The target is a zinc-dependent protease from an unclassified member of the Spartobacteria, and the sequence used may be a single domain of it. The binder is a nanobody of 122 residues.

Target sequence: MKFDGDINAPFSHLLRLAEDELLDTLTALPAEICETLRSVPVILEEFPSPEALDDGIADDQLGVFEGGTTADSGIPQPPRIVLWLGNLWDMCEADEAAYREEVRVTLLHEFGHFLGWDEADLFDRGLE

Starting binder sequence: QVQLVESGGGSVQPGGSLRLSCVVSGYTFEKLRIGWFRQVPGKGLEWVSGINVEIYLIYYADSVKGRFTISQDNAKNTVYLQMNSLKPEDTAMYYCAAGDRWTDPPDDPKYWGKGTQVTVSS

Predicted complex (target, then binder):
């Protein structure tokens, strides 16, 4: 019934912290940017699945953007973002504030990809 | 009053697909967490998938990852569950459930639909 009925108890706590941070991060953006980004599904998982690893996701990867960007033409794949909260937590040495900050940075990095920004653009905005 | 109305259940062969819908009325849709739960007779409720509507945040149970897709259509106050590659163990009564994002715990939704039956049999 509970999320942690199918997920261990530490992950359900990480999930709640990430949800709060995602809401805070999105509501702090300019309204038109926020509205655009709220249309992109964000999927929260603990660790990359075996299928994701077979597709080339690193086992310690923090997030990924998949699908069409705002610059794409034609009928692109629907955009989506995946965040791997267990990996984010593991890099933060059990510090909840650091974890929330890494969630924020990773989310905005992946949203940058949706907006068509390259790695130099992301670096210039402090999202690396 | 808050109402959740499921539809889309039915019978299908293994490997088939169904799409469930949950239409919500009587609440501000964007304030809801909405989820799908299922119950096999004689077993407890199992959480399947959930969505935080305001930020389009999605969660899946391990048993359905890669096969089921939850989505939302805010203009229609509707959440969908697309179920692909169905297996006999997916046979259950499927319930849509919701709670206020701010006041209700995510694992104890306040509002429940009446359910829609999904049967996967060869």
């Amino acid at each position: 019934m509970k999320f942690d009925g199918d997920i261990n108890a530490p992950f359900s706590h990480l999930l709640r912290l990430a949800e709060d941070e995602l809401l805070d991060t999105l509501t702090a953006l300019p309204a038109e940017i926020c509205e655009t980004l709220r249309s992109v599904p964000v999927i929260l998982e603990e660790f990359p699945s075996p299928e994701a690893l077979d597709d080339g996701i690193a086992d310690d990867q923090l997030g990924v953007f998949e699908g069409g960007t705002t610059a794409d033409s034609g009928i692109p794949q629907p955009p989506r973002i995946v965040l791997w909260l267990g990996n984010l937590w593991d890099m933060c040495e059990a510090d909840e504030a650091a974890y929330r900050e890494e969630v924020r940075v990773t989310l905005l990095h992946e949203f940058g990809h949706f907006l068509g920004w390259d790695e130099a653009d992301l670096f210039d905005r402090g999202l690396e | 009053q808050v109402q959740l109305v499921e539809s889309g259940g039915g019978s299908v062969q293994p490997g088939g697909s169904l799409r469930l819908s949950c239409v919500v009325s009587g609440y501000t849709f964007e304030k809801l967490r909405i989820g799908w739960f299922r119950q096999v007779p004689g077993k407890g409720l199992e959480w399947v998938s959930g969505i935080n509507v305001e930020i389009y945040l999605i969660y899946y149970a391990d048993s359905v990852k890669g096969r089921f897709t939850i989505s939302q259509d805010n203009a229609k106050n509707t959440v969908y569950l697309q179920m692909n590659s169905l297996k006999p163990e997916d046979t259950a009564m499927y319930y849509c459930a919701a709670g206020d994002r701010w006041t209700d715990p995510p694992d104890d939704p306040k509002y429940w639909g009446k359910g829609t039956q999904v049967t996967v049999s060869s």

The site includes a helical face running from the target's Ser12 to Thr27, a helical stretch around Arg38, and a strand from Val42 to Glu45. Numbering is sequential along each chain and follows no antibody scheme. None of these binders has been made or assayed, so all structures and binding effects are computed. Each trial modifies the template, meaning the best design up to that point.

## Trial 1: Y56N

In CDR2, the binder's Tyr56 lies against the target's Ser39, Val40 and Pro41, and its backbone hydrogen-bonds to that of Val42. According to the prediction, the Y56N variant binds about as well as the template, which is retained. Asn56 keeps the backbone bond and gains a hydrogen bond to the backbone of the target's Arg38, which may offset the lost ring packing.

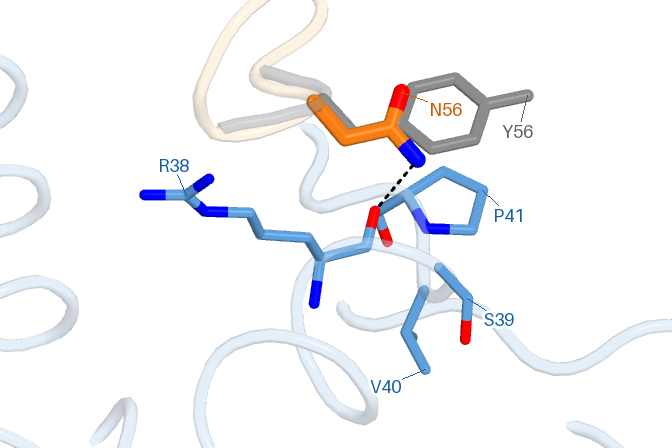
Y56N near the target's Arg38 to Pro41, with the old side chain gray, the new one orange and target residues blue. The close-ups each come from a single predicted structure, whose polar contacts are dashed; the text follows the consensus of the predictions, so the two can differ.

## Trial 2: Y56D

The same tyrosine, which covers the target's Ser39 to Pro41, becomes aspartate. The predicted effect of Y56D is weaker binding, and the change is discarded. Asp56 only grazes the target's Arg38, Pro41 and Val42, and the backbone bond disappears. Since the similarly sized asparagine is tolerated, the charge is the probable cause: a carboxylate is costly to desolvate and cannot donate a hydrogen bond to a backbone carbonyl.

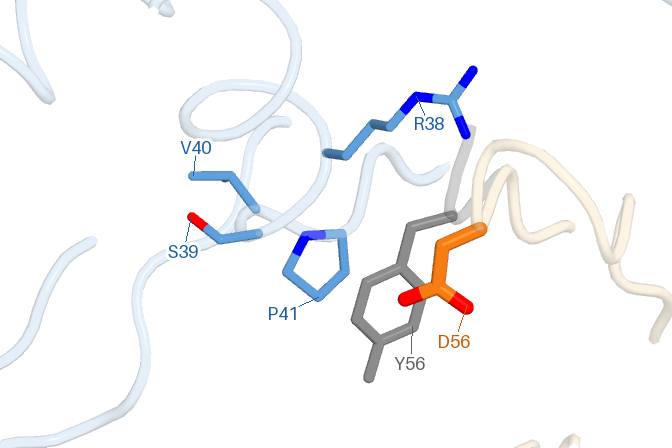
Y56D beside the target's Arg38, Ser39, Val40 and Pro41.

## Trial 3: Y56F

Y56F removes only the hydroxyl from the ring lying on the target's Ser39 to Pro41. Predicted binding stays level, and the template keeps tyrosine. Phe56 reproduces the packing and the backbone bond to the target's Val42, so the hydroxyl appears dispensable.

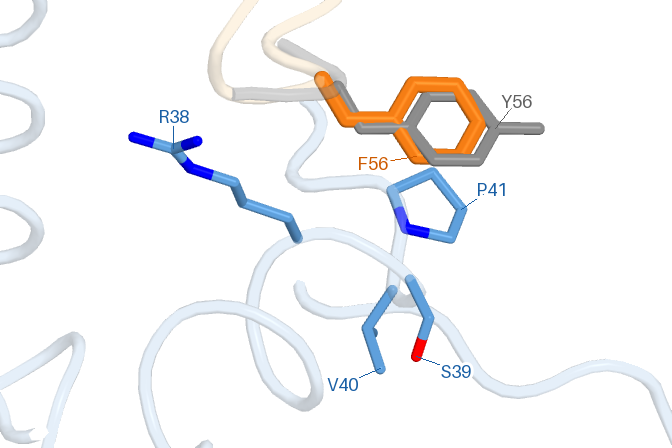
Y56F with the target's Arg38 to Pro41.

## Trial 4: I58L

The binder's Ile58, also in CDR2, pairs through its backbone with the target's Val42 and Leu44 while its side chain rests on Ile43. The I58L variant is predicted to bind worse than the template and is set aside. Leu58 touches the target's Pro41 and Ile43 but loses the bond to Leu44. Isoleucine's β-branching favors an extended backbone, which may help maintain the pairing in this template.

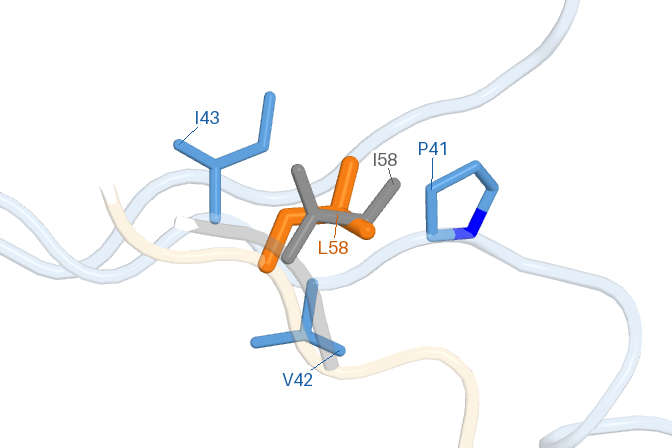
I58L against the target's Pro41, Val42 and Ile43.

## Trial 5: L57K

Leu57 in the binder's CDR2 sits between helix and strand, contacting the target's Glu19, Leu22, Val42 and Leu44. The computed effect of L57K is much weaker binding, and leucine stays. No reliable bound arrangement emerges, so the lysine's contacts cannot be assigned. Burying a charge among these mostly nonpolar residues probably costs more than the nearby glutamate could repay.

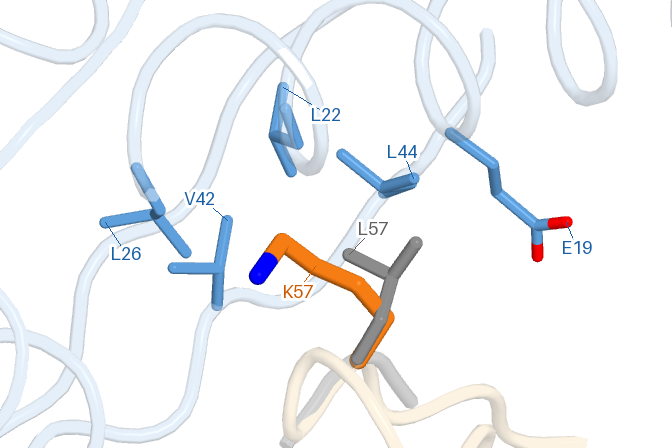
L57K with the target's Glu19, Leu22, Leu26, Val42 and Leu44.

## Trial 6: L57I

L57I places an isomer of leucine in the same space between the target's Glu19, Leu22, Val42 and Leu44. Computed binding holds steady, and the template is unchanged. Ile57 keeps these contacts except the one with Val42. Taken with the lysine result, this suggests that nonpolar character matters more here than exact shape.

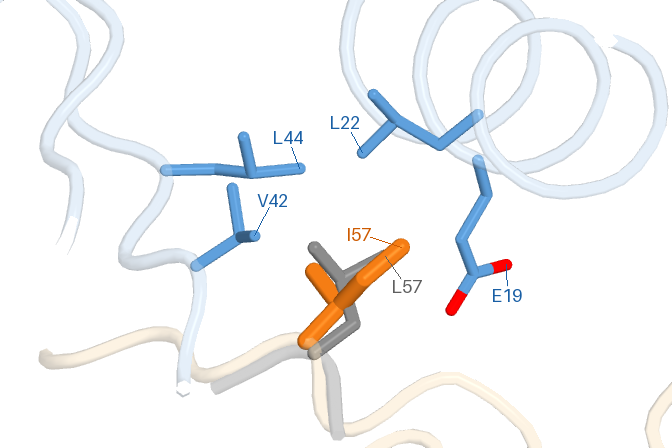
L57I among the target's Glu19, Leu22, Val42 and Leu44.

## Trial 7: I55F

The binder's Ile55, in CDR2, contacts a helical patch formed by the target's Leu22, Leu23 and Leu26. According to the prediction, the I55F variant binds better, and it becomes the template. Phe55 gives up Leu22 but spans Leu23, Leu26, Thr27 and Arg38. The binder also shifts, and its framework residue Lys65 meets the target's Glu45. The larger ring plausibly covers more of the hydrophobic surface, although the repositioning may contribute.

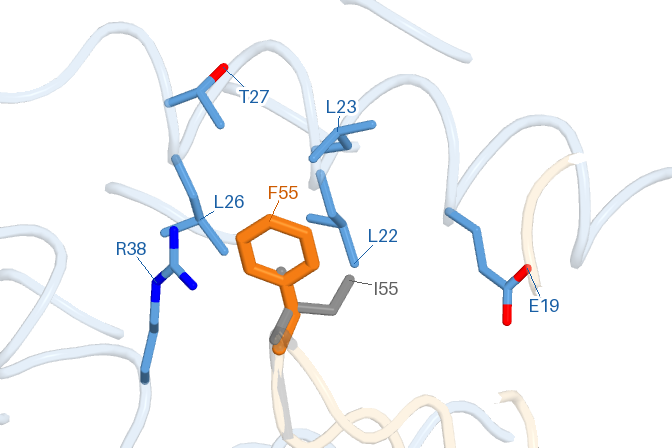
I55F with the target's Leu22, Leu23, Leu26, Thr27 and Arg38.

## Trial 8: D107R

D107R reverses the charge of the binder's Asp107, a CDR3 residue with no persistent target contact. The expected effect is that binding becomes neither stronger nor weaker, and aspartate is kept. Arg107 finds no lasting partner either, consistent with a position outside the interface.

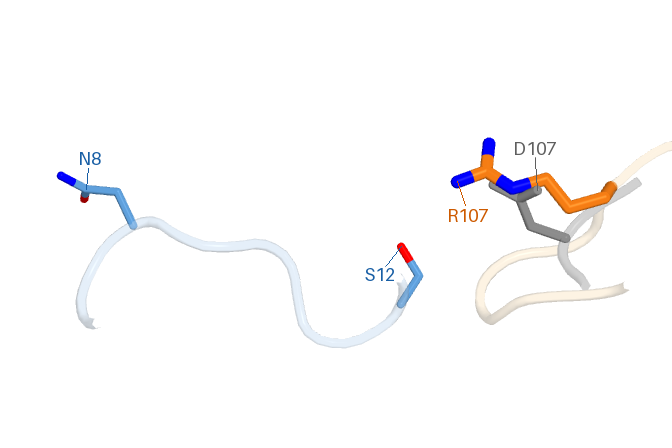
D107R shown with the target's Asn8 and Ser12.

## Trial 9: I58V

I58V shortens the binder side chain that rests on the target's Ile43, beside the backbone pairing with Val42 and Leu44. Predicted binding drops, and isoleucine remains. Val58 preserves all these contacts, though the binder shifts, so the contacts alone do not explain the loss. Valine is also β-branched, and its smaller size may simply cover Ile43 less well.

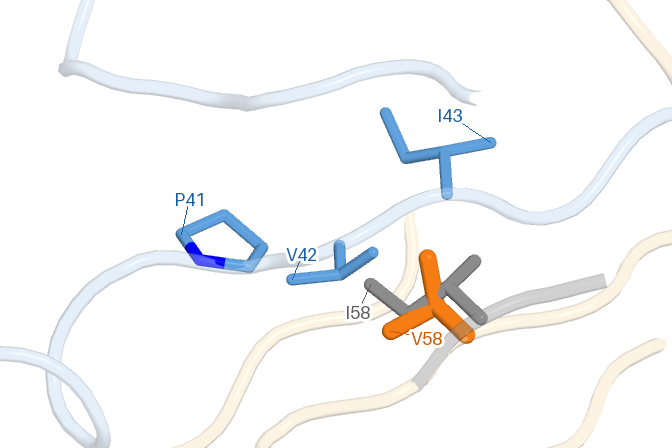
I58V facing the target's Pro41, Val42 and Ile43.

## Trial 10: P105S

Pro105, in the binder's CDR3, makes no regular contact with the target. The P105S variant is predicted to bind better than the template and replaces it. Ser105 also stays clear of the target. Elsewhere, the binder's Arg101 approaches the like-charged target Arg16, and the binder's Tyr59 loses its hydrogen bond to the target's Glu19. Neither accounts for a gain, which may instead reflect altered loop conformation.

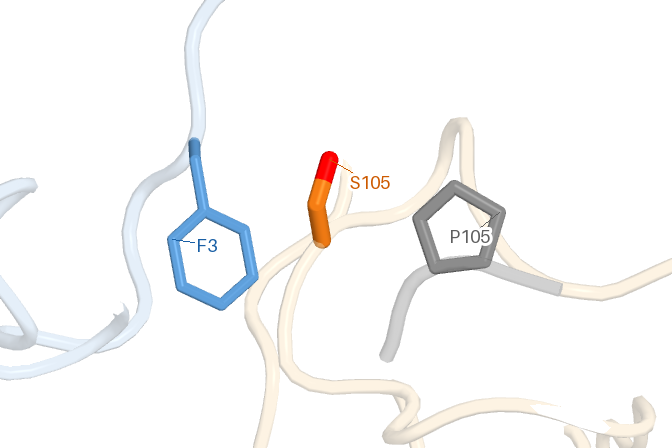
P105S shown with the target's Phe3, the old binder superimposed on the new pose.

## Trial 11: W102I/T103I

In the current template's CDR3, Trp102 lies on the target's Arg16 and Glu19, while Thr103 has no stable contact. The predicted effect of W102I/T103I is stronger binding, and both changes are carried forward. Ile102 keeps the tryptophan's partners and adds the target's Leu15, whereas Ile103 remains out of contact. The binder's Arg101 also moves away from Arg16. Closer nonpolar packing and reduced repulsion could both help, but neither change can be credited alone.

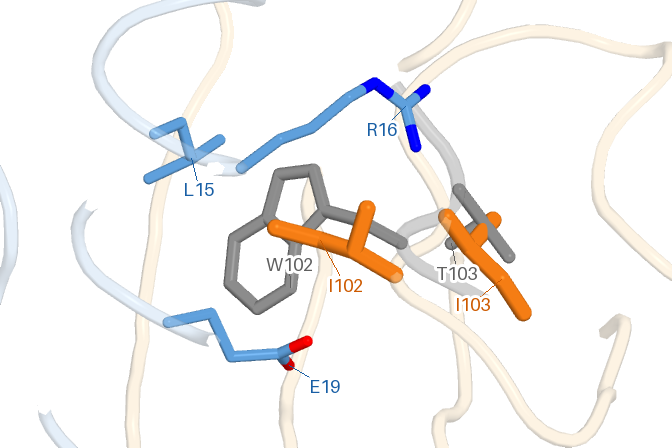
W102I/T103I near the target's Leu15, Arg16 and Glu19.

## Trial 12: S105A

S105A removes the hydroxyl of the binder's Ser105, which has no lasting target contact. Modelled binding falls, so serine is retained. Ala105 does not engage the target either, but the binder's Ile102 loses its contact with the target's Glu19. Serine outperforms both proline and alanine, suggesting that its polar side chain supports a useful CDR3 conformation and that removing proline is not the whole explanation.

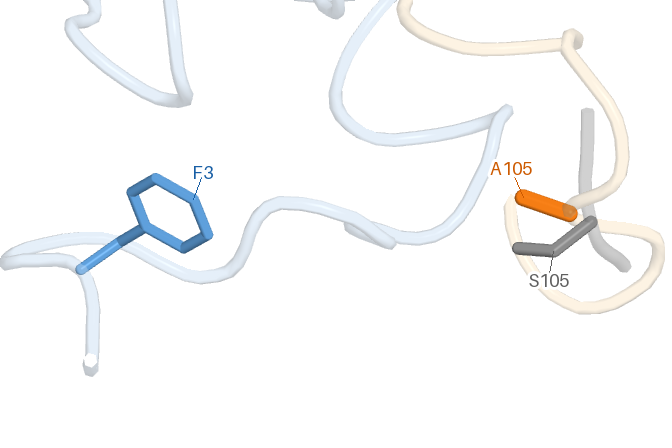
S105A shown with the target's Phe3.

## Trial 13: I58L

I58L is now applied to the updated template, where Ile58 still rests on the target's Ile43 and pairs with Val42 and Leu44. According to the prediction, this variant binds no differently from the template, and it is not adopted. Unlike in trial 4, Leu58 preserves the bond to Leu44. Tolerance of leucine thus seems to depend on whether the rest of the binder keeps the strands paired, and β-branching is not essential.

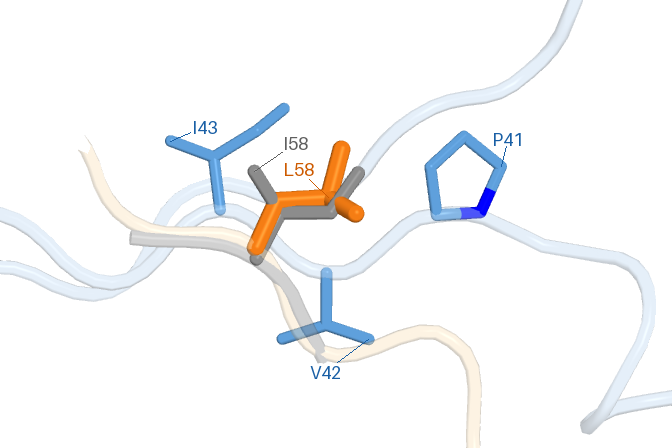
I58L in the updated template, with the target's Pro41, Val42 and Ile43.

## Trial 14: D104L/P106A

The binder's Asp104, in CDR3, touches the target's Ile7, hydrogen-bonds to Ser12 and forms a salt bridge with Arg16. Nearby Pro106 has no consistent contact. D104L/P106A is expected to leave binding essentially as it is, and the template stands. Leu104 lies against the target's Ile7, Ser12, Leu15 and Arg16, while Ala106 stays off the surface. Nonpolar packing may compensate for the lost polar bonds, though a contribution from P106A cannot be excluded.

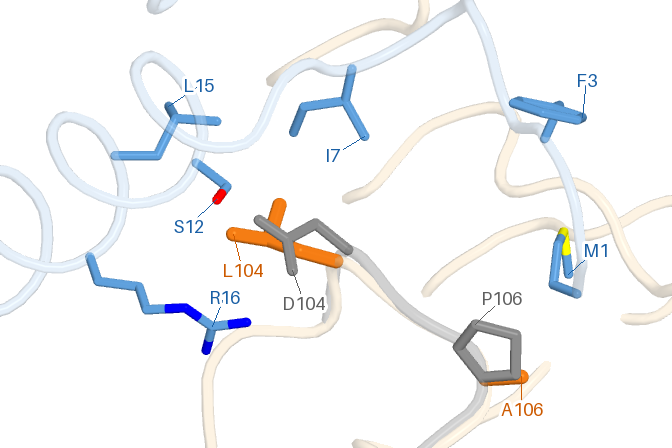
D104L/P106A with the target's Ile7, Ser12, Leu15 and Arg16.

## Trial 15: E54W/D108K

The binder's Glu54 in CDR2 and Asp108 in CDR3 form salt bridges with the target's Arg38 and Arg16, respectively. Given E54W/D108K, predicted binding drops sharply, and both acids are kept. Trp54 spreads over the target's Leu23, Leu26, Thr27, Cys34 and Arg38, while Lys108 finds no partner. The binder shifts, its Phe55 losing the target's Thr27 and Arg38 and its Ile102 losing Leu15. The broken salt bridges and competition between tryptophan and Phe55 are plausible causes, but their shares cannot be separated.

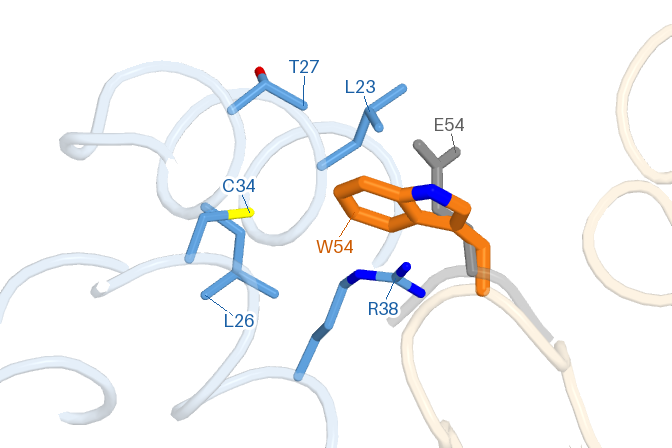
E54W with the target's Leu23, Leu26, Thr27, Cys34 and Arg38.

## Trial 16: I102P/D107G

The binder's Ile102 contacts the target's Leu15, Arg16 and Glu19, and its Asp107 has no steady partner. The I102P/D107G variant is predicted to bind much like the template and is not taken forward. Pro102 meets the same residues and Gly107 remains out of contact, suggesting that another compact nonpolar side chain can serve at position 102.

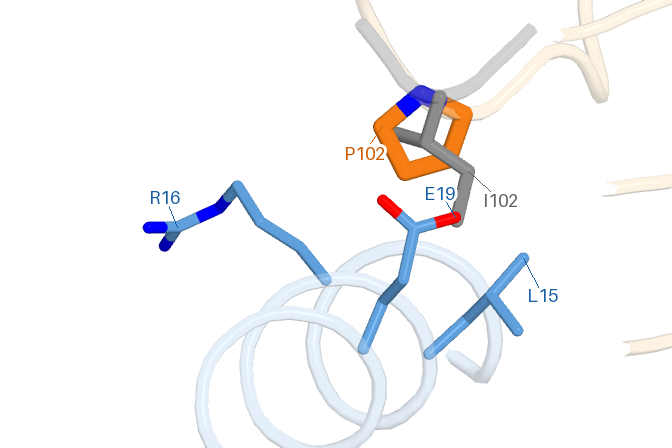
I102P against the target's Leu15, Arg16 and Glu19.

## Final design and requirements of the site

The best design is the template from trial 11, carrying I55F/W102I/T103I/P105S. It is predicted to bind far better than the starting nanobody, and its interface is modelled with confidence.

Final binder sequence: QVQLVESGGGSVQPGGSLRLSCVVSGYTFEKLRIGWFRQVPGKGLEWVSGINVEFYLIYYADSVKGRFTISQDNAKNTVYLQMNSLKPEDTAMYYCAAGDRIIDSPDDPKYWGKGTQVTVSS

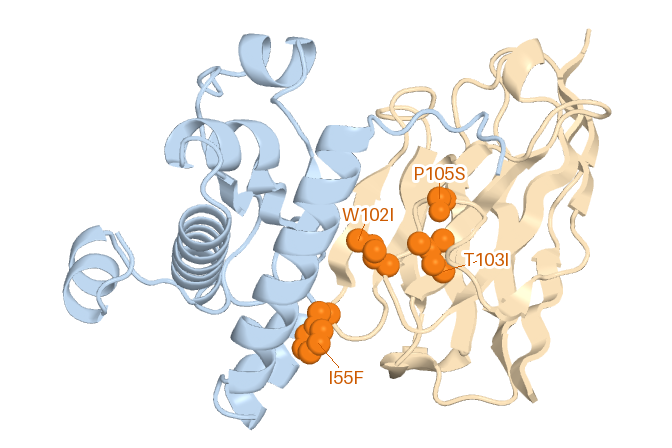
The final complex, with the target pale blue, the binder pale orange and side chains that differ from the start as orange spheres.

The predictions favor a CDR2 that pairs with the target's strand at Val42 and Leu44 while covering the adjacent helix. This calls for phenylalanine at binder position 55, over the target's Leu23 and Leu26, and an aliphatic residue at 57, against Leu22. Isoleucine is the most dependable choice at 58, and position 56 accepts an aromatic ring or asparagine.

In CDR3, they favor serine at 105 and a compact nonpolar residue at 102, tested alongside Ile103. Position 107 is permissive, and either polar bonding or nonpolar packing appears workable at 104. Around this core, the final model pairs the binder's Glu54 with the target's Arg38, and Asp104 and Asp108 with Arg16. The binder's Arg33 and Asn52, never varied, engage the target's Glu19.

The changes predicted to weaken binding, and so best avoided, are aspartate at 56, lysine at 57, valine at 58, alanine or proline at 105, and tryptophan at 54 combined with lysine at 108.